Engineer: The target is a nuclear transport factor 2 family protein from the Terrabacteria group, and the binder is an 84-residue minibinder.

Target sequence: MANATELYFKLVEAIQAGDDAATRAMFSPDFVLYQDGGMPYGGTYRGVDEFMELWGRVVATWGGTHFEPLYQIADPNGTRICAVVYFKAKPGSSKVTETVDTTLAEIWEFKDGQAVEARIW

Starting binder sequence: MSRKRKKYFQPAKELGIEPVDILLVHAERVIKRLKKNGADPKYIERFKKTKEENIKIVEEFAKNGDEVYVDDLDDEDLEAIKKQ

Here is the predicted structure of the unmutated complex.
Amino acid sequence: MANATELYFKLVEAIQAGDDAATRAMFSPDFVLYQDGGMPYGGTYRGVDEFMELWGRVVATWGGTHFEPLYQIADPNGTRICAVVYFKAKPGSSKVTETVDTTLAEIWEFKDGQAVEARIW
Amino acid sequence: MSRKRKKYFQPAKELGIEPVDILLVHAERVIKRLKKNGADPKYIERFKKTKEENIKIVEEFAKNGDEVYVDDLDDEDLEAIKKQ
């Protein structure tokens, strides 16, 4: 039985490999994502198709991007994991002239082997 | 030089930190960067509200777990947490 940590890293590996079918398979039809409202792409995204749209908006906002999970807070018997993720992006807009090198925080919840909720800030 | 990531989990208690402290350091870094880059103050306030809500969620599930794990913190991040 896979716990939230195992499922999170399975999802990350599928995304980083560009494996669209494997990625999509890890999302519940009921999936919802809350992206921090302080970002241009802030808002609520429902289902894997809208998750992919969010991903496209992130890439468009920042140009080339690199994401790497660094730290995790998880109850090993639980369904939720919080990850702090390294985020690096090249300047992709006239508003940002320096390479961005920072972190993101994420909370993911899984049910029956699929993601049902994410919160990103 | 390629960084190798090890899949270690260490109880936050053994590091002398509260699990949520990692998120406080994260939030401080984001706010500092937003201010440095001239972000609209309303975005900064939205981020602070999101931070407060999400930290409460983590505190809830971390509070009920017997073991709360923090992956491989580097010394710089650990020191920043302890100075809070």
């Amino acid at each position: 039985m896979a716990n939230a940590t195992e499922l999170y890293f399975k999802l990350v590996e599928a995304i980083q490999a560009g494996d669209d079918a494997a990625t999509r398979a890890m999302f519940s039809p009921d999936f919802v994502l809350y992206q921090d409202g302080g970002m241009p792409y802030g808002g609520t995204y429902r289902g894997v198709d809208e998750f992919m749209e969010l991903w496209g908006r992130v890439v468009a906002t920042w140009g080339g991007t690199h994401f790497e999970p660094l730290y995790q807070i998880a109850d090993p018997n639980g369904t939720r994991i919080c990850a702090v993720v390294y985020f690096k992006a090249k300047p992709g807009s006239s508003k940002v002239t320096e390479t961005v090198d920072t972190t993101l925080a994420e909370i993911w919840e899984f049910k029956d082997g699929q993601a049902v909720e994410a919160r990103i800030w | 030089m390629s960084r190798k990531r090890k899949k270690y989990f260490q109880p936050a208690k053994e590091l002398g930190i509260e699990p949520v402290d990692i998120l406080l350091v994260h939030a401080e870094r984001v706010i500092k960067r937003l201010k440095k880059n001239g972000a609209d103050p309303k975005y900064i306030e939205r981020f602070k509200k999101t931070k407060e809500e999400n930290i409460k969620i983590v505190e809830e599930f971390a509070k009920n777990g017997d073991e709360v794990y923090v992956d491989d913190l580097d010394d710089e991040d650990l020191e920043a947490i302890k100075k809070q």

How does the starting design sit?

Analyst: Every structure and every change in binding discussed here is computed, not measured. In the model, helices 1 and 2 lie across the target's strands. Binder L23, V58 and F61 cover a greasy patch around target I73 and C82, while F47 and N54 rest against target W121. H26 hydrogen-bonds to the side chain of target T103 and to the backbone of T103, A105 and W121. T50 hydrogen-bonds to target D36. Past helix 2, a loop runs beside target P76, and D77 in helix 3 hydrogen-bonds to target Y71. This is the first parent.

Engineer: First candidate, F9R + F61M + D71L: a loop residue, a helix 2 residue and another loop residue. True or false: it would outperform the parent in binding the target.

Analyst: False, the two are predicted to tie, so the parent stays. F9 rested against target T5, and R9 finds no lasting partner. M61 keeps target R80 and I81 but gives up I73. L71 settles against target Q72, which D71 only brushed. Methionine is still greasy, which may be why the patch tolerates it.

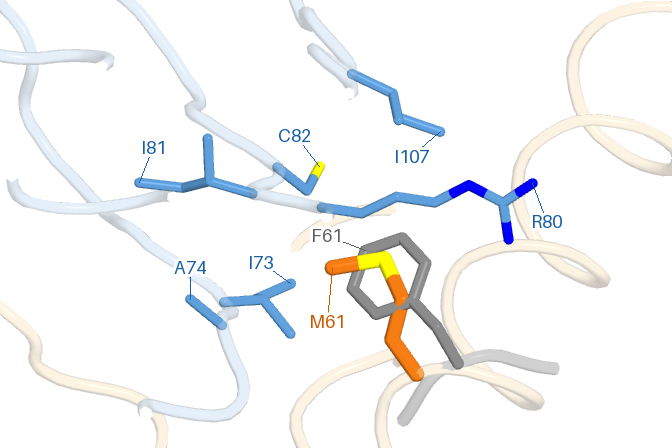
Close-up of F61M, with the old side chain in gray, the new one in orange and target residues I73, A74, R80, I81, C82 and I107 in blue. Here and below, any dashes link polar atoms that lie close in one sampled model; the text counts only contacts that most of the models share.

Engineer: Is T50Q + F61K, both in helix 2, harmful or helpful?

Analyst: Harmful, by prediction, and severely; the parent stays. T50 held target D36 and touched W121, while F61 covered target I73, R80 and I81. The variant's modelled placement is too uncertain to read new contacts from. A likely problem is K61, whose positive charge would sit among greasy residues and near the target's own positive R80, though T50Q could share the blame.

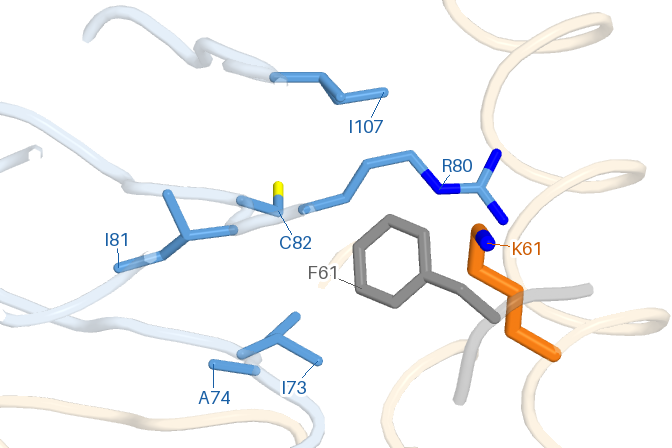
Close-up of F61K, laid onto the earlier design's pose, near target residues I73, A74, R80, I81, C82 and I107.

Engineer: Describe the binding consequence of N54I + V58F + D77W. The first two are in helix 2, the third in helix 3.

Analyst: Decline, and a large one by prediction, so the parent is unchanged. N54 lay against target I107, R119 and W121, V58 against I73, C82 and I107, and D77 hydrogen-bonded to Y71. No reliable pose emerges for the variant. Two of the new side chains are much bulkier, so crowding is a plausible cause, but the three replacements can't be separated.

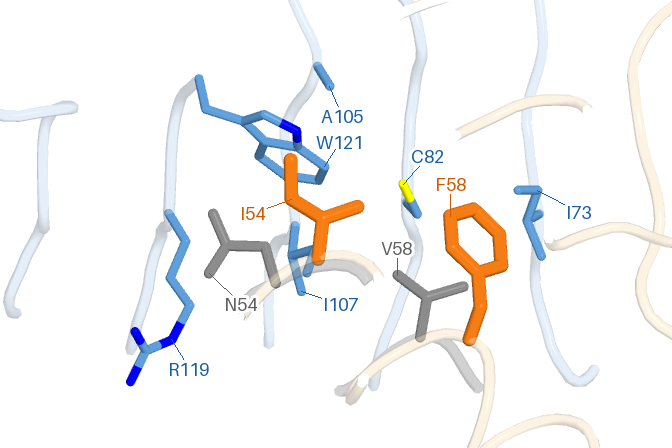
Close-up of V58F and N54I, laid onto the earlier design's pose, near target residues I73, C82, A105, I107, R119 and W121.

Engineer: Good or bad for binding: F9R + K51S, in the first loop and helix 2?

Analyst: Good: predicted binding improves, and this candidate becomes the new parent. R9 makes only passing contact with target T5 and A74. K51 merely grazed target W121, whereas S51 hydrogen-bonds to it. I22 also reaches target I73. The short, polar serine may suit the spot beside W121 better than a long charged chain, though the pair was tested together.

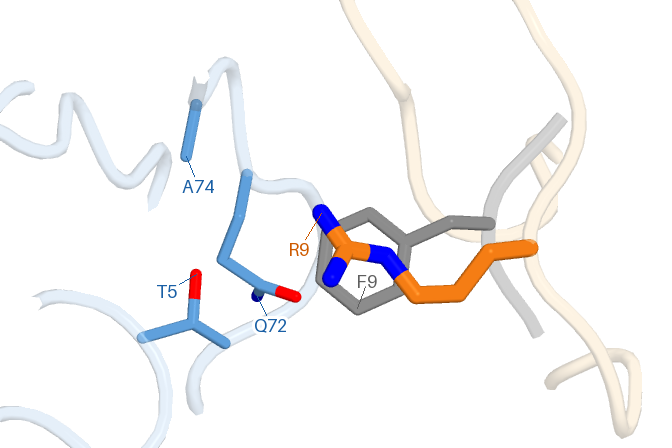
Close-up of F9R near target residues T5, Q72 and A74.

Engineer: I'm worried F61M + D71L might wreck binding on this new parent. Should I be?

Analyst: No, it is predicted to leave binding about where it was, and the parent stays. F61 now also touches target C82; M61 keeps R80 and I81 but loses I73 and C82. L71 gains a backbone-to-backbone hydrogen bond with target L70. As before, a greasy, flexible side chain seems an acceptable stand-in at 61.

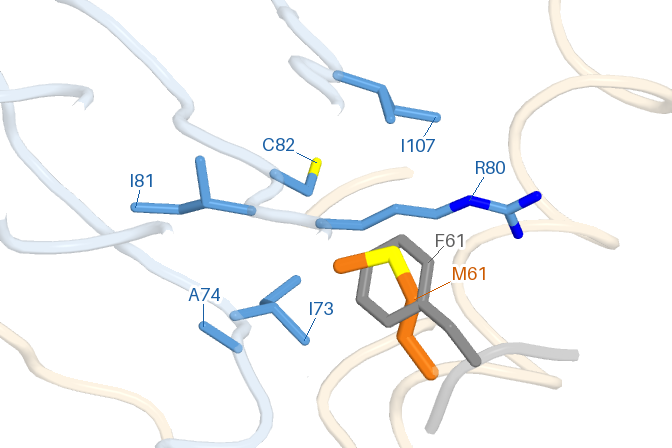
Close-up of F61M near target residues I73, A74, R80, I81, C82 and I107.

Engineer: True or false: F61Q + N64V, both in helix 2, would outperform the parent.

Analyst: False, it is predicted to underperform, and the parent stays. Q61 has only glancing contact with target I73, A74, D75 and R80, where F61 was firmly seated. N64 touched target D75 lightly, and V64 loses even that. Elsewhere, L23 comes away from I73 and R33 drops its hydrogen bond to the backbone of D101. Glutamine's polarity probably suits the greasy patch poorly.

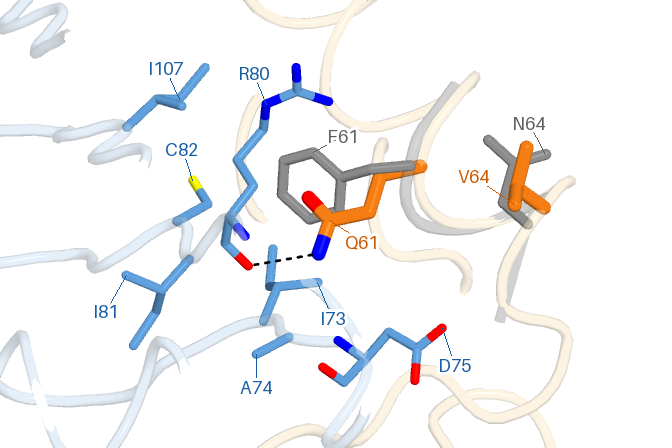
Close-up of F61Q and N64V near target residues I73, A74, D75, R80, I81, C82 and I107.

Engineer: Is L23R + F47L + S51K harmful or helpful? That is one replacement in helix 1 and two in helix 2.

Analyst: Harmful, with a large predicted loss; the parent stays. L23 sat against target I73, C82 and W121, F47 lay on W121, and S51 hydrogen-bonded to W121. The variant has no dependable pose. Putting arginine's charge into L23's greasy surroundings is a likely fault, but F47L and S51K disturb the same W121 region.

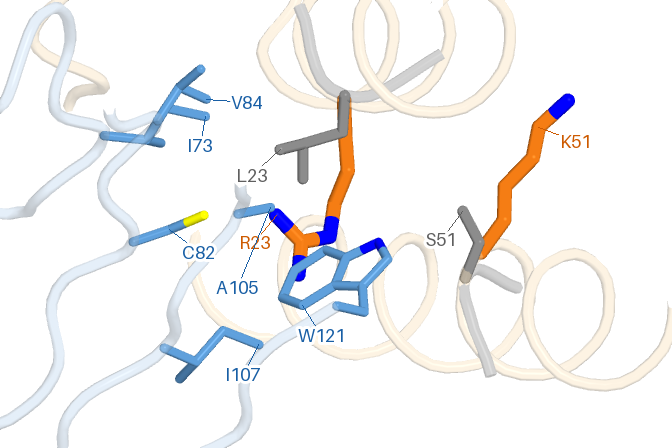
Close-up of L23R and S51K, laid onto the earlier design's pose, near target residues I73, C82, V84, A105, I107 and W121.

Engineer: A verdict on R33Q + D71E + D72Q, with R33 in helix 1 and the others in the loop before helix 3?

Analyst: None: the prediction is a tie, and the parent stays. R33 hydrogen-bonded to the backbone of target D101 and lay on T102; Q33 just grazes D101. In exchange, E71 forms a backbone-to-backbone hydrogen bond with target L70, Q72 rests on L70, and V70 meets Y71. Losses at one end may be offset by gains at the other.

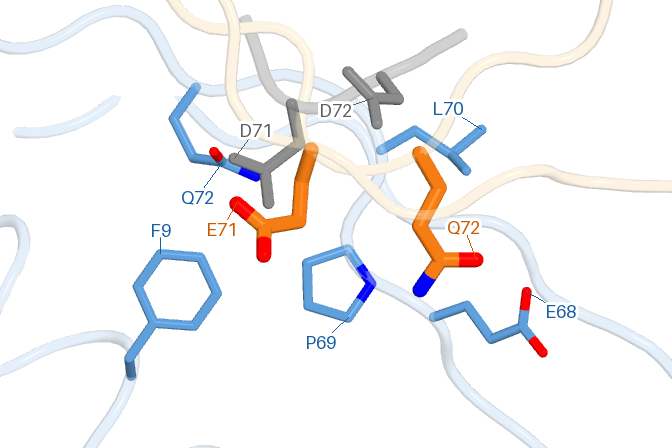
Close-up of D71E and D72Q, with the old binder laid onto the new pose, near target residues F9, E68, P69, L70 and Q72.

Engineer: Good or bad for binding: D66A + Y69F + D72N, all in that same loop?

Analyst: Good: predicted binding improves again, and this becomes the parent. D66 had no steady partner, but A66 rests on target P76. F69 leaves P76, and its backbone hydrogen bond moves from target A74 to Q72. N72 lies against target E68 and hydrogen-bonds to the backbone of P69, where D72 had little hold. Removing a negative charge beside E68 may help, though no single replacement can claim the gain. Helix 2 also gains a salt bridge between E60 and target R80.

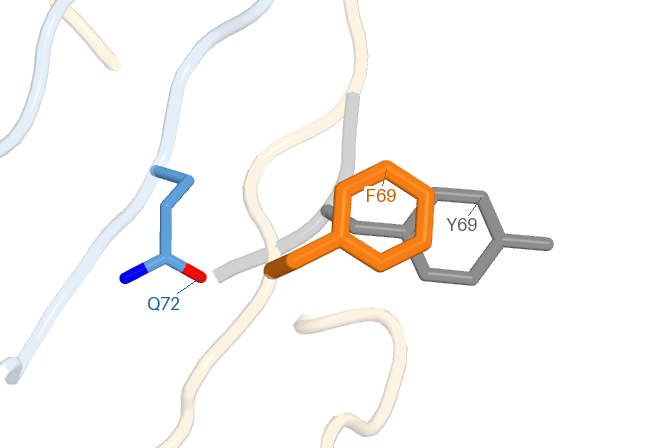
Close-up of Y69F, with the old binder laid onto the new pose, near target residue Q72.

Engineer: I'm worried R9N + F47K + N72R might wreck binding. Should I be?

Analyst: Yes, binding is predicted to worsen greatly, so the parent stays. N9, like R9, has no steady contact. K47 forms a salt bridge with target D36 but abandons W121. R72 pairs with target E68 yet loses N72's bond to the P69 backbone. The new charge pairs evidently don't compensate in the model, perhaps because an aromatic contact with W121 is gone.

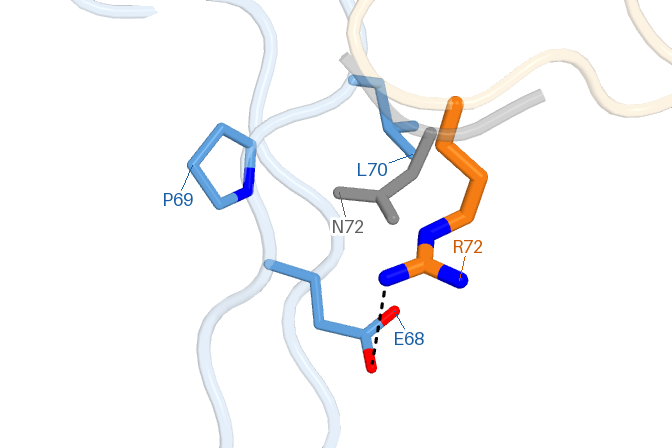
Close-up of N72R near target residues E68, P69 and L70.

Engineer: True or false: P19I + G65R + L78K, spread over helix 1, the loop and helix 3, would outperform the parent.

Analyst: False, it is predicted to underperform by a wide margin, and the parent stays. Locally, little changes: I19 still rests on target I73, R65 still just meets P76, and K78 loses a faint touch on Y71. Farther off, the E60 salt bridge to R80 and the N64 hydrogen bond to D75 disappear. These contacts don't clearly explain so large a drop.

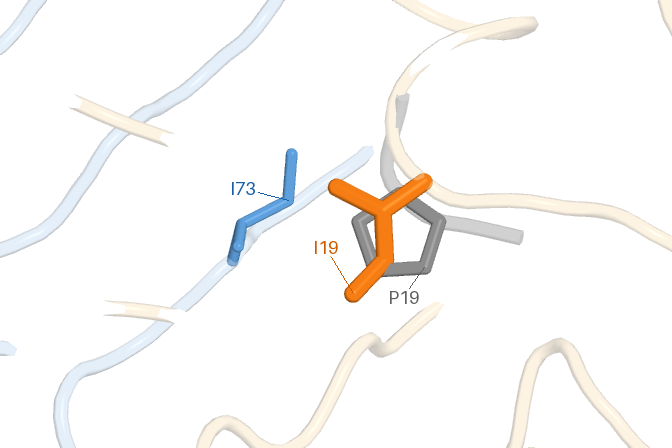
Close-up of P19I near target residue I73.

Engineer: Is D71K + N72V, in the loop, harmful or helpful?

Analyst: Harmful, by prediction, and the parent stays. D71 hydrogen-bonded to target Q72 and lay on P69; K71 keeps only the backbone-to-backbone bond with L70. V72 skims E68, P69 and L70 without N72's hydrogen bond to the P69 backbone. Valine's side chain can't form hydrogen bonds, which probably contributes.

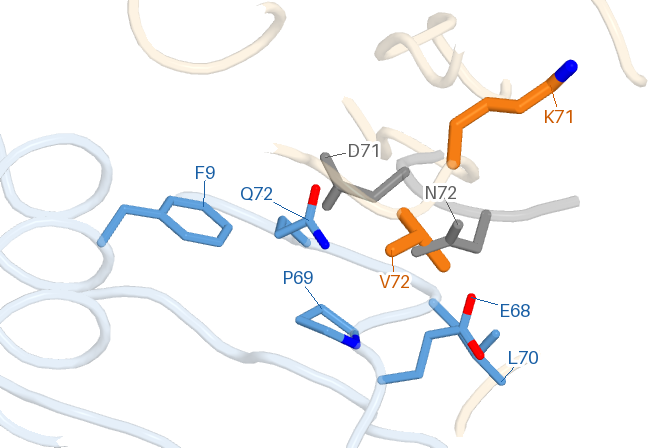
Close-up of D71K and N72V near target residues F9, E68, P69, L70 and Q72.

Engineer: A verdict on H26Y + Y43E + F61Y, the first in helix 1 and the rest in helix 2?

Analyst: Decline, predicted to be large; the parent stays. Y26 still covers target T103, L104, A105 and W121, but keeps only the hydrogen bond to W121's backbone and loses those to T103. E43, like Y43, has slight contact with the glycine loop. Y61 hydrogen-bonds to the backbone of target I73 and C82 while losing contact with I81. The lost T103 bonds are a plausible cause, not a proven one.

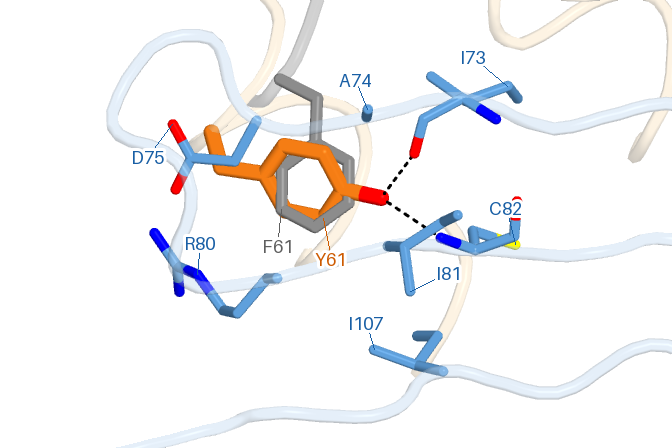
Close-up of F61Y near target residues I73, A74, D75, R80, I81, C82 and I107.

Engineer: Good or bad for binding: P19F + L34I + E67Q? Two are in helix 1, one in the loop.

Analyst: Bad: predicted binding falls, and the parent stays. F19 actually spreads over more of the target: Y71, Q72, I73, C82 and V84. I34 gains a faint touch on G38, and Q67 loses E67's weak contacts. Meanwhile R29 lets go of T102 and T103, and F69 loses its backbone bond with Q72. Phenylalanine's bulk may displace other contacts, so more local contact need not mean better predicted binding.

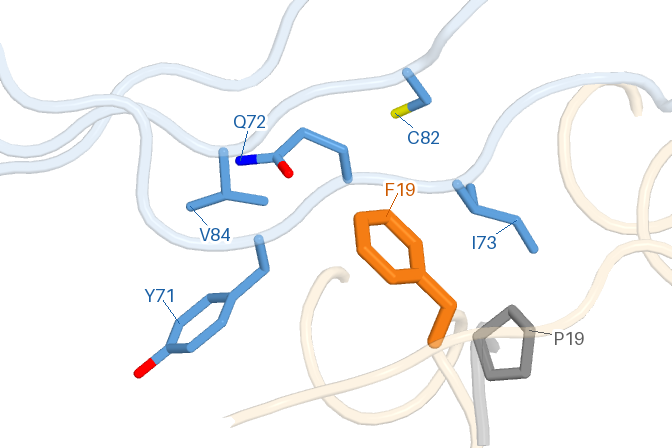
Close-up of P19F near target residues Y71, Q72, I73, C82 and V84.

Engineer: I'm worried L23I + D71E might wreck binding. Should I be?

Analyst: Yes, binding is predicted to worsen, and the parent stays. I23 trades target C82 for I73 while keeping W121. E71 retains P69 and the backbone bond with L70 but loses the hydrogen bond to Q72. Aspartate's shorter side chain may simply fit better there, although L23I could matter as much.

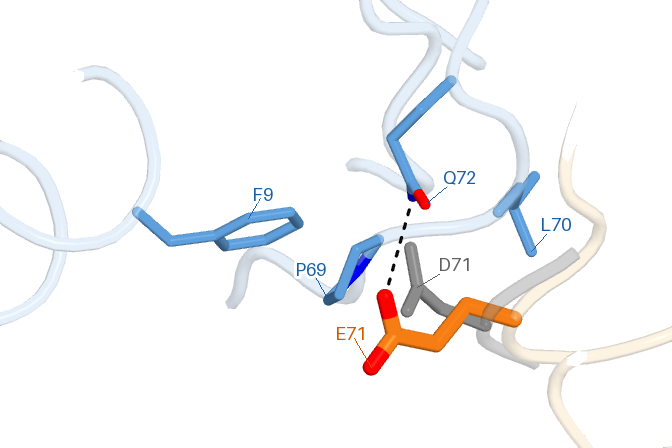
Close-up of D71E near target residues F9, P69, L70 and Q72.

Engineer: True or false: L23K + F61L + A66Y, in helix 1, helix 2 and the loop, would outperform the parent.

Analyst: False, it is predicted to underperform badly, so the parent stays. L23 touched C82 and W121, F61 spanned I73, D75, R80, I81 and C82, and A66 rested on P76, all on the target. No trustworthy pose replaces them. Lysine's charge at 23 is the likeliest misfit, with the other two replacements unresolved.

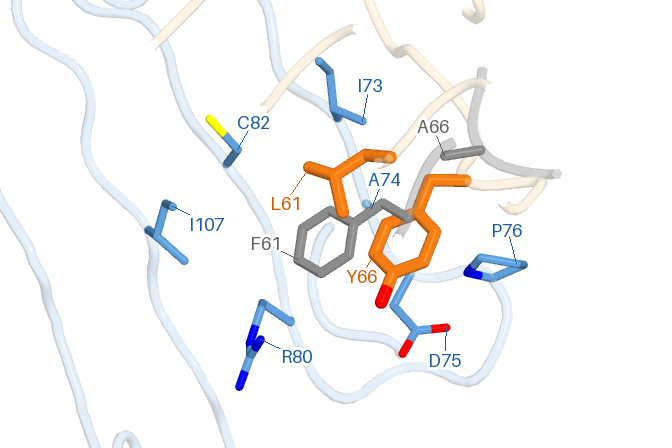
Close-up of F61L and A66Y, near target residues I73, A74, D75, P76, R80, C82 and I107.

Engineer: Is L23I + D71F harmful or helpful?

Analyst: Harmful, by prediction; the parent stays. I23 holds W121 but not C82. F71 spreads over target P69, L70 and Q72, yet can't replace D71's side-chain hydrogen bond to Q72. N72 also loses E68, and V58 loses I73. That missing polar link is one plausible reason.

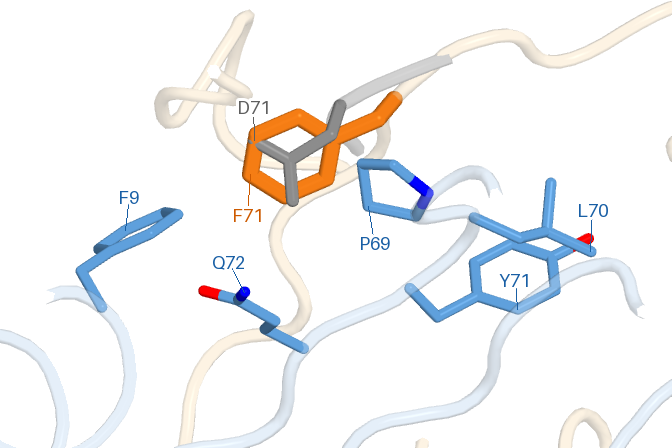
Close-up of D71F near target residues F9, P69, L70, Y71 and Q72.

Engineer: A verdict on F47W + N72K + L78Y, in helix 2, the loop and helix 3?

Analyst: None: a tie is predicted, and the parent stays. W47 keeps target W121 and adds D36. K72 forms a salt bridge with E68 but loses the bond to P69's backbone, while Y78 loses L78's slight touch on Y71. Keeping an aromatic at 47 may help this candidate hold level.

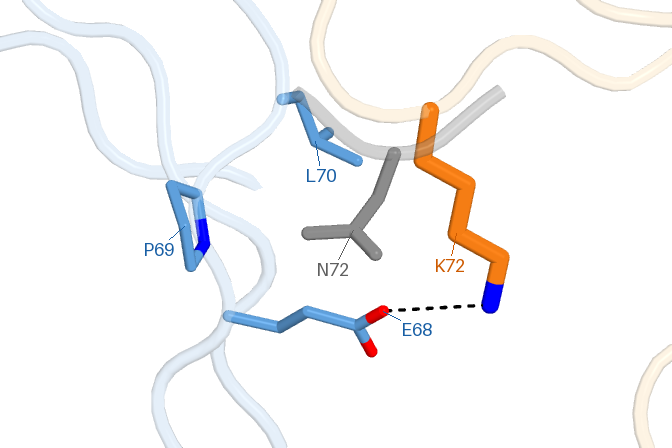
Close-up of N72K near target residues E68, P69 and L70.

Engineer: Which design stands at the end?

Analyst: The parent made by D66A + Y69F + D72N, which also carries F9R + K51S. It is predicted to bind far better than the starting design.

Final binder sequence: MSRKRKKYRQPAKELGIEPVDILLVHAERVIKRLKKNGADPKYIERFKKTSEENIKIVEEFAKNGAEVFVDNLDDEDLEAIKKQ

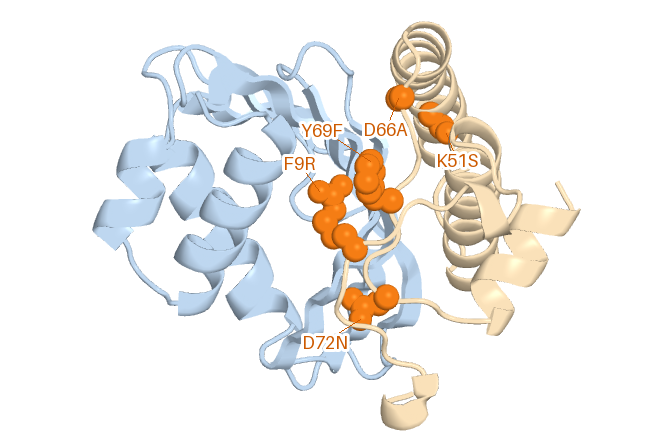
The whole final complex, with the target in pale blue, the binder in pale orange and the side chains that differ from the start as orange spheres.

Engineer: What does this target want from a binder?

Analyst: The predictions favor a greasy core facing target I73, C82 and W121. Position 23 should stay leucine: arginine and lysine appear in steep declines, and isoleucine in two milder ones, always alongside other replacements. Position 61 favors phenylalanine and tolerates methionine; candidates with lysine, glutamine, tyrosine or leucine there all fall. Position 47 wants an aromatic, since tryptophan appears in a tie but leucine and lysine in large losses.

Around that core, polar side chains should be small and well placed. H26 looks worth keeping for its bonds to T103 and W121, and S51 for its bond to W121. In the loop, D71 and N72 reach Q72 and the P69 backbone. Substitutes at either position at best tie, though never tested alone.

Avoid burying charge in the greasy patch, adding bulk at V58 or P19 without good reason, or counting on a new salt bridge to repay a lost aromatic contact. Because every candidate combined replacements, these remain leanings, best checked one position at a time.